# Fitting an antibody to a histidine on an ArsR regulator

A histidine sat at the heart of this site, on a helical stretch with a second histidine beside it and two valines close by. Its ring can both stack and hydrogen-bond, so it offered a binder two kinds of grip. The target was an ArsR family transcriptional regulator from Halobacteria, and the binder was an antibody Fv. Every verdict on binding here came from a prediction, as did every structure, and nothing was measured.

Target sequence: MTTDHHESDVGSSLDAMFDVLSHRYRRRILVEVYRRTDRRRRSAFRVEAFSTRDELPEACRVRLHHVHLPKLAAAGFITWDRERGVVDRGPRFREIEPAIRLLHDNREKLPDDWL

Starting antibody: VH: QVQLQESGPGLVKPSETLSLTCTVSGGSISSSVLSLGWIRQPPGKGLEWIGSIYDLGITLYNPSLKSRVTISVDTSKNQFSLKMNSMTAADTAVYYCARIEWFFDKSGNSYYLGTLVYWGQGTLVTVSS VL: QSALTQPPSVSGAPGQRVAISCTGSSANIEHFEDFHWYQQLPRTAPKLLIYGKNNRPSGVPDRFSGSQSGTSASLVITGLQPEDEADYFCQSLDEDTLYSVFGTGTKVTVL

This is the structural model for those sequences.
């Protein structure tokens, strides 16, 4: 009957956040965005430099561009200028930022492959 | 509606290079929506994936063909190209281009990779002296 | 040497049910992405029939359905019609490399 509850569904919103965080590459992207695009120290997060720096296999580069970046952008956590290859904080980044900060600040307690 | 059309020579001499073009109409092949595969089918036989091109020109090739194949795109012309060196009689086939789609549900939790949604009509390439 | 094996042919009378298997058999591919199915009518290009487990593009009759489990997939045609006489190919990707793989193909004959 009433479907308006789905937009404000806390369980669904938290589950969406955990789903986003469930992949190593998405965690790496969000941490980079968190660190690089802080209001006080803004520097461009460039997708191609990220891919080249880590020497990603071709299949991983395909997934980065066709799965991970689109998923993060659709969730509103990043904006992605595909032509310039630049990623910045999205309109909903503030919703996931506390989780990113918590994980980053406590990284010594996390498994070695959390990033 | 999206349409694809292969073009190129129908006859290639042994040892020469095949060059095919796939023109996309009814849509744009801008960097944001750019994915295409090349597939071939020898007469009376099955389908063989040759290679695919994705966003930013990232290419994947069938390992058995990789040493002889180059796939590229010219976004200003809505055209994809296939070059295959050192052609032999075994390369005689109908060559198809097909648009690759990546489907997501609303939450982005489920996705379906590598679906060949739109196919060209195919072009027969015969390798003969 | 396809990593996805299909029976060479299956047949059925009009109105009957037929099923086409697609089985991963390559030692080099441990896991496959989701499976897709294509119909190829005589002298035509292949056409997408089923994508993912059981998604039908617009225009594909609901008598076509798909399923998958592990490294295997199945296409089912219920209420077989004369126009369903065609070749059918499964397709998937190697999960690690994203290399595309087609099945060996199945000819469906309507008796």
């Amino acid at each position: 009957m009433t479907t308006d509850h789905h937009e404000s569904d806390v369980g669904s919103s938290l589950d969406a956040m955990f789903d986003v965080l469930s992949h190593r590459y998405r965690r790496r992207i969000l941490v980079e965005v968190y660190r690089r695009t802080d209001r006080r120290r803004r520097s461009a997060f460039r997708v191609e430099a990220f891919s080249t720096r880590d020497e990603l296999p071709e299949a991983c580069r395909v997934r980065l561009h066709h799965v991970h970046l689109p998923k993060l952008a659709a969730a509103g956590f990043i904006t992605w200028d595909r032509e310039r290859g630049v990623v910045d904080r999205g309109p909903r980044f503030r919703e996931i930022e506390p989780a990113i900060r918590l994980l980053h600040d406590n990284r010594e307690k996390l498994p070695d492959d959390w990033l | 509606q999206v349409q694809l059309q292969e073009s190129g020579p129908g006859l290639v001499k042994p040892s020469e290079t095949l060059s095919l073009t796939c023109t996309v109409s009814g849509g744009s092949i801008s960097s944001s929506v750019l994915s295409l595969g090349w597939i071939r089918q020898p007469p009376g036989k099955g389908l063989e994936w040759i290679g695919s091109i994705y966003d930013l020109g990232i290419t994947l090739y069938n390992p058995s063909l990789k040493s002889r194949v180059t796939i590229s795109v010219d976004t200003s012309k809505n055209q994809f190209s296939l070059k295959m060196n050192s052609m032999t009689a075994a390369d005689t086939a109908v060559y198809y281009c097909a648009r690759i789609e990546w489907f997501f549900d609303k939450s982005g939790n489920s996705y379906y990779l590598g679906t060949l949604v739109y196919w060209g009509q195919g072009t027969l390439v015969t390798v003969s002296s | 040497q396809s990593a996805l094996t299909q029976p060479p042919s299956v047949s059925g009378a009009p109105g009957q049910r037929v099923a086409i298997s697609c089985t991963g058999s390559s030692a080099n591919i441990e896991h496959f992405e989701d499976f897709h199915w294509y119909q190829q009518l005589p002298r035509t290009a292949p056409k997408l029939l089923i994508y993912g487990k059981n998604n039908r593009p617009s225009g594909v009759p609901d008598r076509f359905s798909g399923s998958q489990s592990g490294t295997s997939a199945s296409l089912v045609i219920t209420g077989l019609q004369p126009e369903d006489e065609a070749d059918y190919f499964c397709q998937s990707l190697d999960e690690d490399t994203l290399y595309s793989v087609f099945g060996t193909g199945t000819k469906v004959t309507v008796l």

Antibody residues carry H: for the heavy chain or L: for the light, numbered sequentially along each; target residues have no prefix. Each design was compared with the reference, the best one up to that point. At the outset, H:Tyr54, H:Asp55 and H:Trp102 surrounded the central histidine, His66.

## 1. Heavy position 108

Serine in place of H:Gly108 left predicted binding about level. The glycine's backbone hydrogen bond to Lys71 disappeared, while H:Asn109 found one to Asp19. The two changes may have cancelled out, and the starting antibody remained the reference.

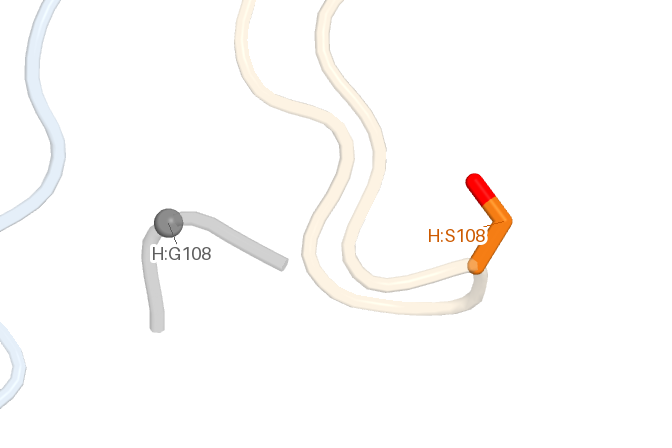
Serine in place of H:Gly108, with old in gray and new in orange; target residues, blue in close-ups, are too distant to appear here. Each close-up shows one of several predicted models, with close polar atoms joined by dashes; the text goes by what most predictions agree on, which may be fewer bonds.

## 2. Heavy 55 and 56, light 97

Proline in place of H:Asp55, alanine in place of H:Leu56 and leucine in place of L:Thr97 brought a large predicted loss. The aspartate had made a backbone hydrogen bond to His66 and a salt bridge to Arg82, while H:Leu56 had rested against Glu48 and His65. Proline may have distorted this loop, but no reliable pose emerged to show it.

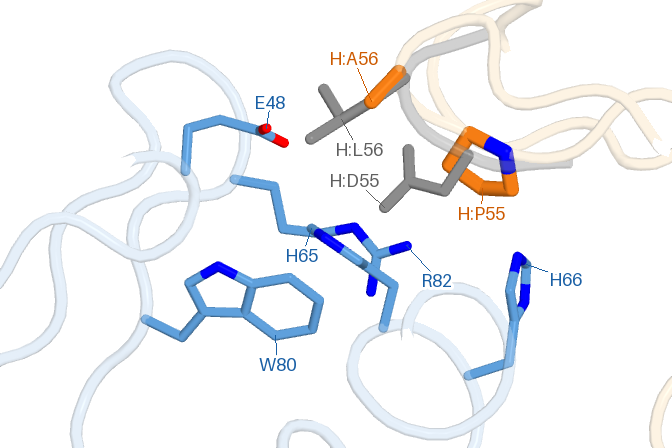
Proline in place of H:Asp55 and alanine in place of H:Leu56, overlaid on the earlier pose near His65, His66 and Arg82.

## 3. Heavy 34, 55 and 59

With arginine in place of H:Leu34, asparagine in place of H:Asp55 and methionine in place of H:Thr59, the result was a predicted loss. Of the old residues, only the aspartate had made substantial contact. The new complex was too uncertain to assign blame.

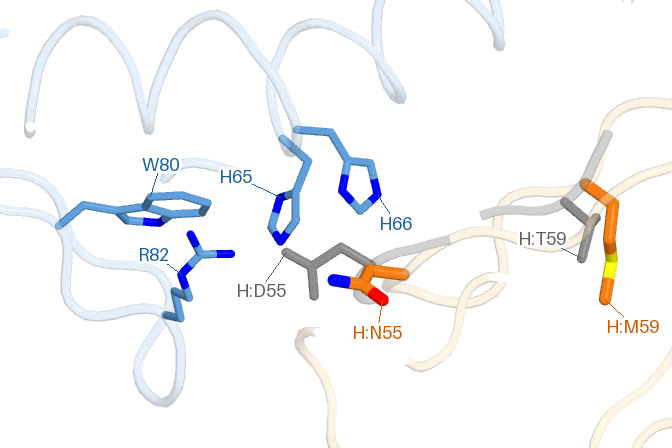
Asparagine in place of H:Asp55 and methionine in place of H:Thr59, with His65, His66, Trp80 and Arg82.

## 4. Heavy 35, 55 and 60

Glutamine in place of H:Ser35, glutamate in place of H:Asp55 and isoleucine in place of H:Leu60 added up to a predicted loss. Glutamate preserved the bonds to His66 and Arg82, and glutamine leaned on His66, but position 60 let go of Val62. Crowding at the histidine or poorer cover of the valine could have been responsible.

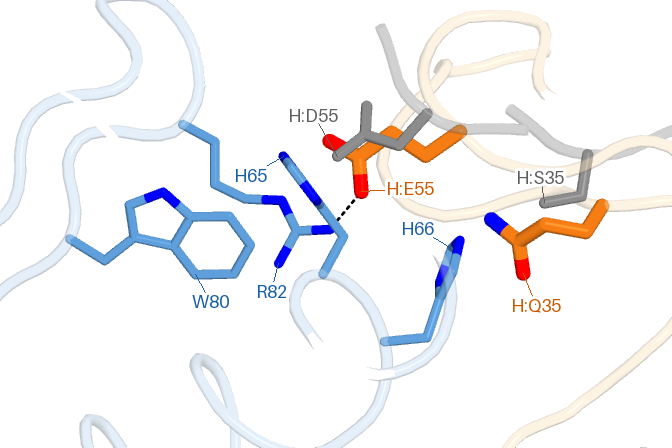
Glutamate in place of H:Asp55 and glutamine in place of H:Ser35, beside His65, His66 and Arg82.

## 5. Heavy 55, light 33 and 97

This design put glutamine in place of H:Asp55, glycine in place of L:Glu33 and valine in place of L:Thr97, for a predicted loss. The acids' salt bridges, to Arg82 and Arg63 respectively, vanished, although L:Glu95 took over at Arg63. H:Gly108 also released Lys71 and H:Tyr111 left Val67, so the cost may have been spread across the interface.

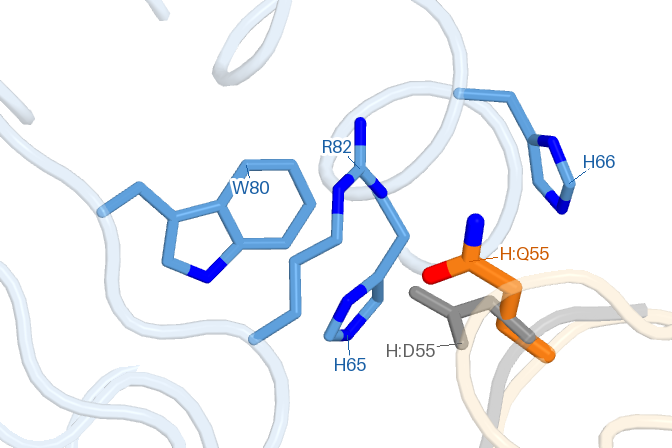
Glutamine in place of H:Asp55, with His65, His66, Trp80 and Arg82.

## 6. Heavy 34, light 95 and 98

For isoleucine in place of H:Leu34, leucine in place of L:Glu95 and tyrosine in place of L:Leu98, the predicted loss was large. L:Leu98 had nestled among Ala59, Val62 and Arg63, and L:Glu95 had made a backbone hydrogen bond to Arg63. Tyrosine was perhaps too bulky there, though the antibody could not be placed with confidence.

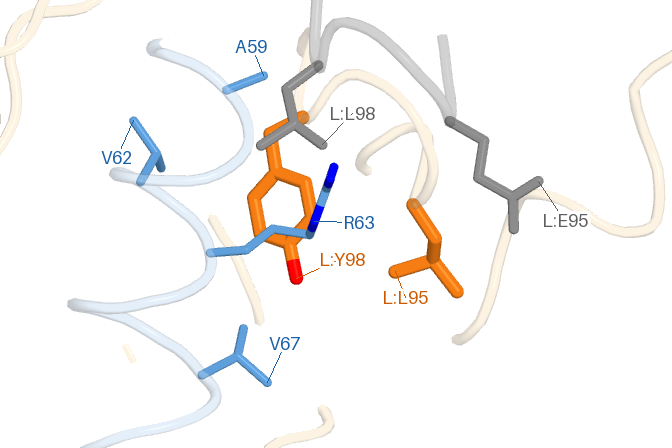
Tyrosine in place of L:Leu98 and leucine in place of L:Glu95, near Ala59, Val62 and Arg63.

## 7. Heavy position 54

A single edit, glutamine in place of H:Tyr54, caused a large predicted loss. The tyrosine had lain against Val62 and His66, and without it no dependable pose formed. A flexible polar side chain probably could not replace the ring's broad packing surface.

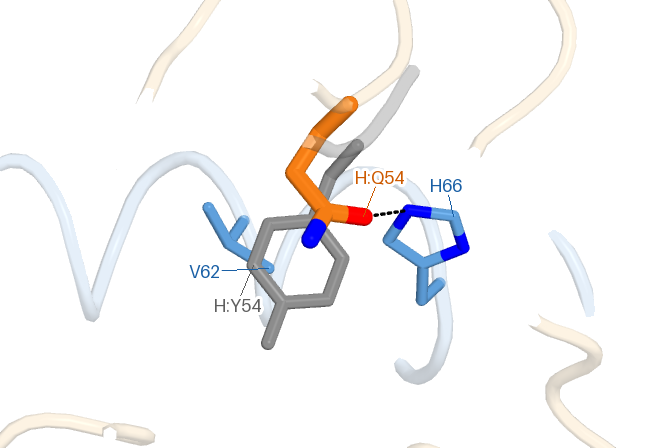
Glutamine in place of H:Tyr54, with Val62 and His66.

## 8. Heavy 31, 58 and 107

Aspartate in place of both H:Ser31 and H:Ser107, plus tyrosine in place of H:Ile58, produced a steep predicted loss. The isoleucine had covered Arg61 and Val62, while H:Ser31 had grazed Glu83. An oversized ring or repulsion between acids was plausible, but the pose was too doubtful to decide.

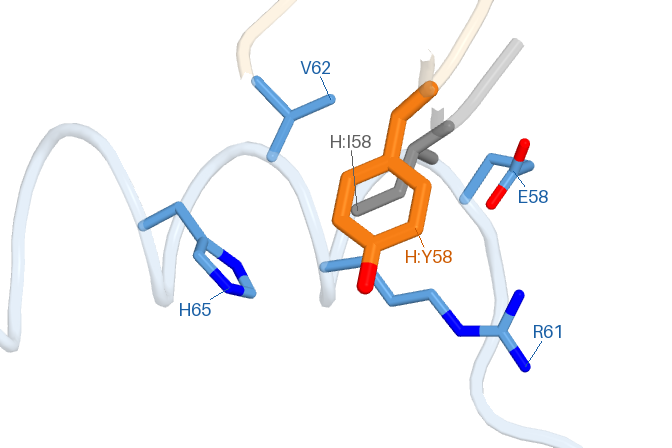
Tyrosine in place of H:Ile58, with Glu58, Arg61, Val62 and His65.

## 9. Heavy 33, 110 and 113

Aspartate in place of H:Val33, asparagine in place of H:Ser110 and valine in place of H:Leu113 brought a predicted gain, and all three entered the reference. H:Asn110 took over the backbone hydrogen bond to Lys71 from H:Gly108, and H:Tyr112 settled against Pro70. The new aspartate just reached Arg82, a favorable charge pairing, while position 113 gave up faint contacts with Arg63 and Val67. No edit could be credited alone.

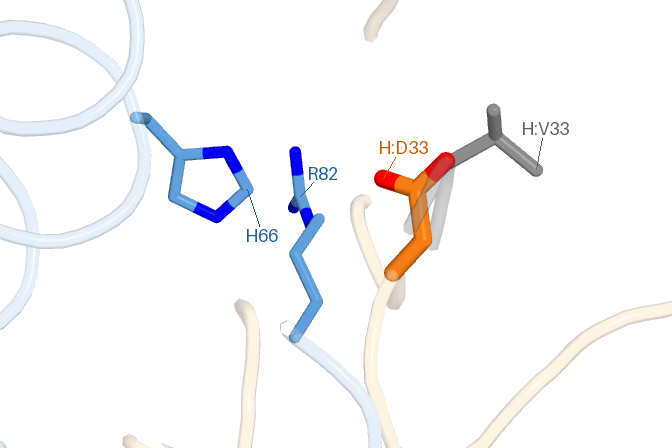
Aspartate in place of H:Val33, with His66 and Arg82.

## 10. Heavy 56, 59 and 102

Next came serine in place of both H:Leu56 and H:Thr59, with asparagine in place of H:Trp102, and a large predicted loss followed. Tryptophan had hydrogen-bonded to His66 while covering it and Val67; the leucine had touched His65. No trustworthy pose resulted, possibly because the smaller side chains left too little packing surface.

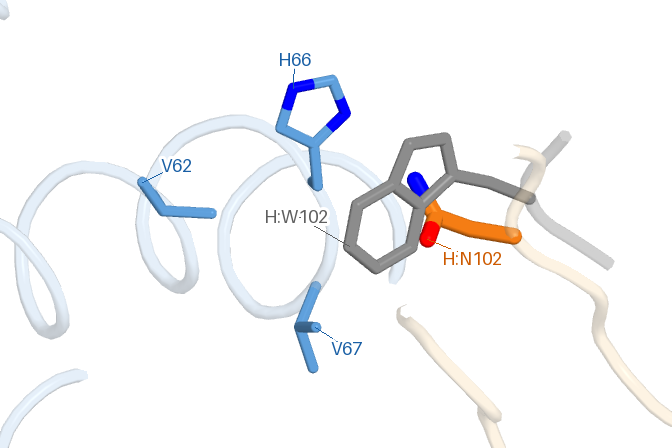
Asparagine in place of H:Trp102, overlaid on the earlier pose with Val62, His66 and Val67.

## 11. Heavy 102, light 97 and 98

Combining asparagine in place of H:Trp102, glutamate in place of L:Thr97 and glutamine in place of L:Leu98 meant a severe predicted loss. The hydrophobic partners of His66 and Val67, and of Ala59, Val62 and Arg63, turned polar together, and the pose was unresolved. Two such results pointed toward the tryptophan, though neither isolated it.

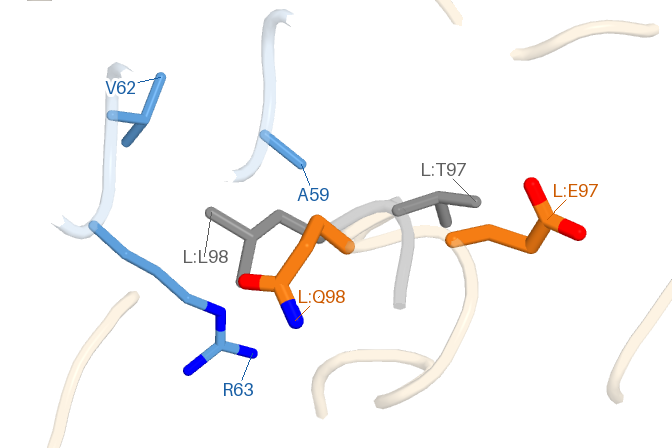
Glutamine in place of L:Leu98 and glutamate in place of L:Thr97, overlaid on the earlier pose with Ala59, Val62 and Arg63.

## 12. Heavy position 55

On its own, asparagine in place of H:Asp55 yielded a predicted gain and became part of the reference. Position 55 kept its contact with His65 but gave up His66 and Arg82, and its two neighbors shed some packing. Meanwhile H:Ser35 gained a hydrogen bond to His66, and H:Ser32 switched its backbone bond from Arg82 to His65.

With H:Asp33 available to pair with Arg82, a second acid may have been unnecessary. The loss in design 3 therefore probably reflected its other edits or its different background.

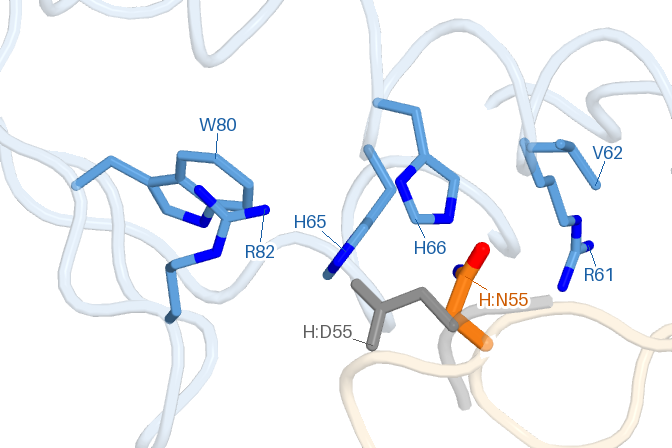
Asparagine in place of H:Asp55, with Val62, His65, His66 and Arg82.

## 13. Heavy 32 and 54, light 98

Tyrosine in place of H:Ser32, with methionine in place of both H:Tyr54 and L:Leu98, led to a large predicted loss. Both methionines still reached Val62, and the new tyrosine traded the backbone bond to His65 for packing against Arg82 and Glu83. However, the pose moved, breaking the salt bridge from H:Asp33 to Arg82 and taking H:Trp102 off Val67. That may have outweighed new contacts at H:Asn55 and H:Leu56.

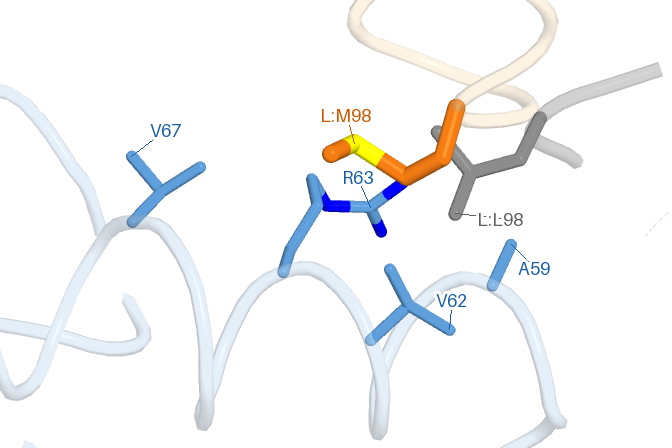
Methionine in place of L:Leu98, with Ala59, Val62, Arg63 and Val67.

## 14. Heavy 32, 56 and 111

With isoleucine in place of H:Ser32, arginine in place of H:Leu56 and glycine in place of H:Tyr111, the result was a predicted gain, and the edits were kept. Isoleucine lay against Arg82 and Glu83, as tyrosine had, yet retained the backbone bond to His65. Arginine hydrogen-bonded to the backbone of Arg82, where leucine had only brushed Glu48, and H:Asn55 bonded to His66. Together these apparently outweighed the lost contact between H:Tyr111 and Val67.

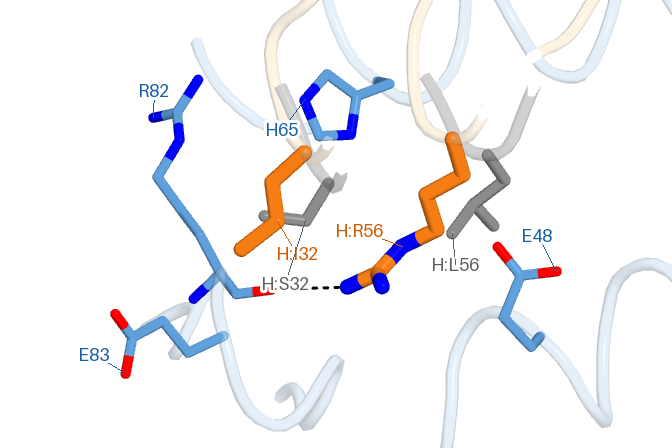
Isoleucine in place of H:Ser32 and arginine in place of H:Leu56, with Glu48, His65, Arg82 and Glu83.

## What the target wanted

Design 14, carrying the edits from designs 9 and 12, was the best overall, with a confidently modelled interface and a large predicted gain over the start.

Final antibody: VH: QVQLQESGPGLVKPSETLSLTCTVSGGSISSIDLSLGWIRQPPGKGLEWIGSIYNRGITLYNPSLKSRVTISVDTSKNQFSLKMNSMTAADTAVYYCARIEWFFDKSGNNGYVGTLVYWGQGTLVTVSS VL: QSALTQPPSVSGAPGQRVAISCTGSSANIEHFEDFHWYQQLPRTAPKLLIYGKNNRPSGVPDRFSGSQSGTSASLVITGLQPEDEADYFCQSLDEDTLYSVFGTGTKVTVL

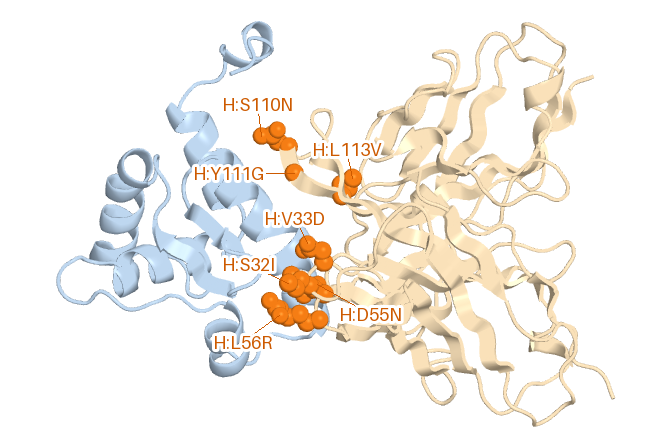
The final complex, with the target pale blue, the antibody pale orange and side chains changed from the start as orange spheres.

The predictions favored hydrophobic cover along the helical surface: aromatics at H:Tyr54, H:Trp102 and H:Tyr112, and branched aliphatics at H:Ile58 and L:Leu98. Of these, only H:Tyr54 was tested alone.

Around that core, they favored neutral hydrogen-bonding partners for His66 at H:Ser35 and H:Asn55, and acids facing the arginines, H:Asp33 for Arg82 and L:Glu33 for Arg63. At the edges, the preferred design used H:Ile32 for packing, the long H:Arg56 to reach the backbone of Arg82, and H:Asn110 to bond with Asp19 and Lys71.

They disfavored designs that made the core polar, put tyrosine at heavy 58 or light 98, or placed proline at heavy 55, although most of those warnings came from combined edits.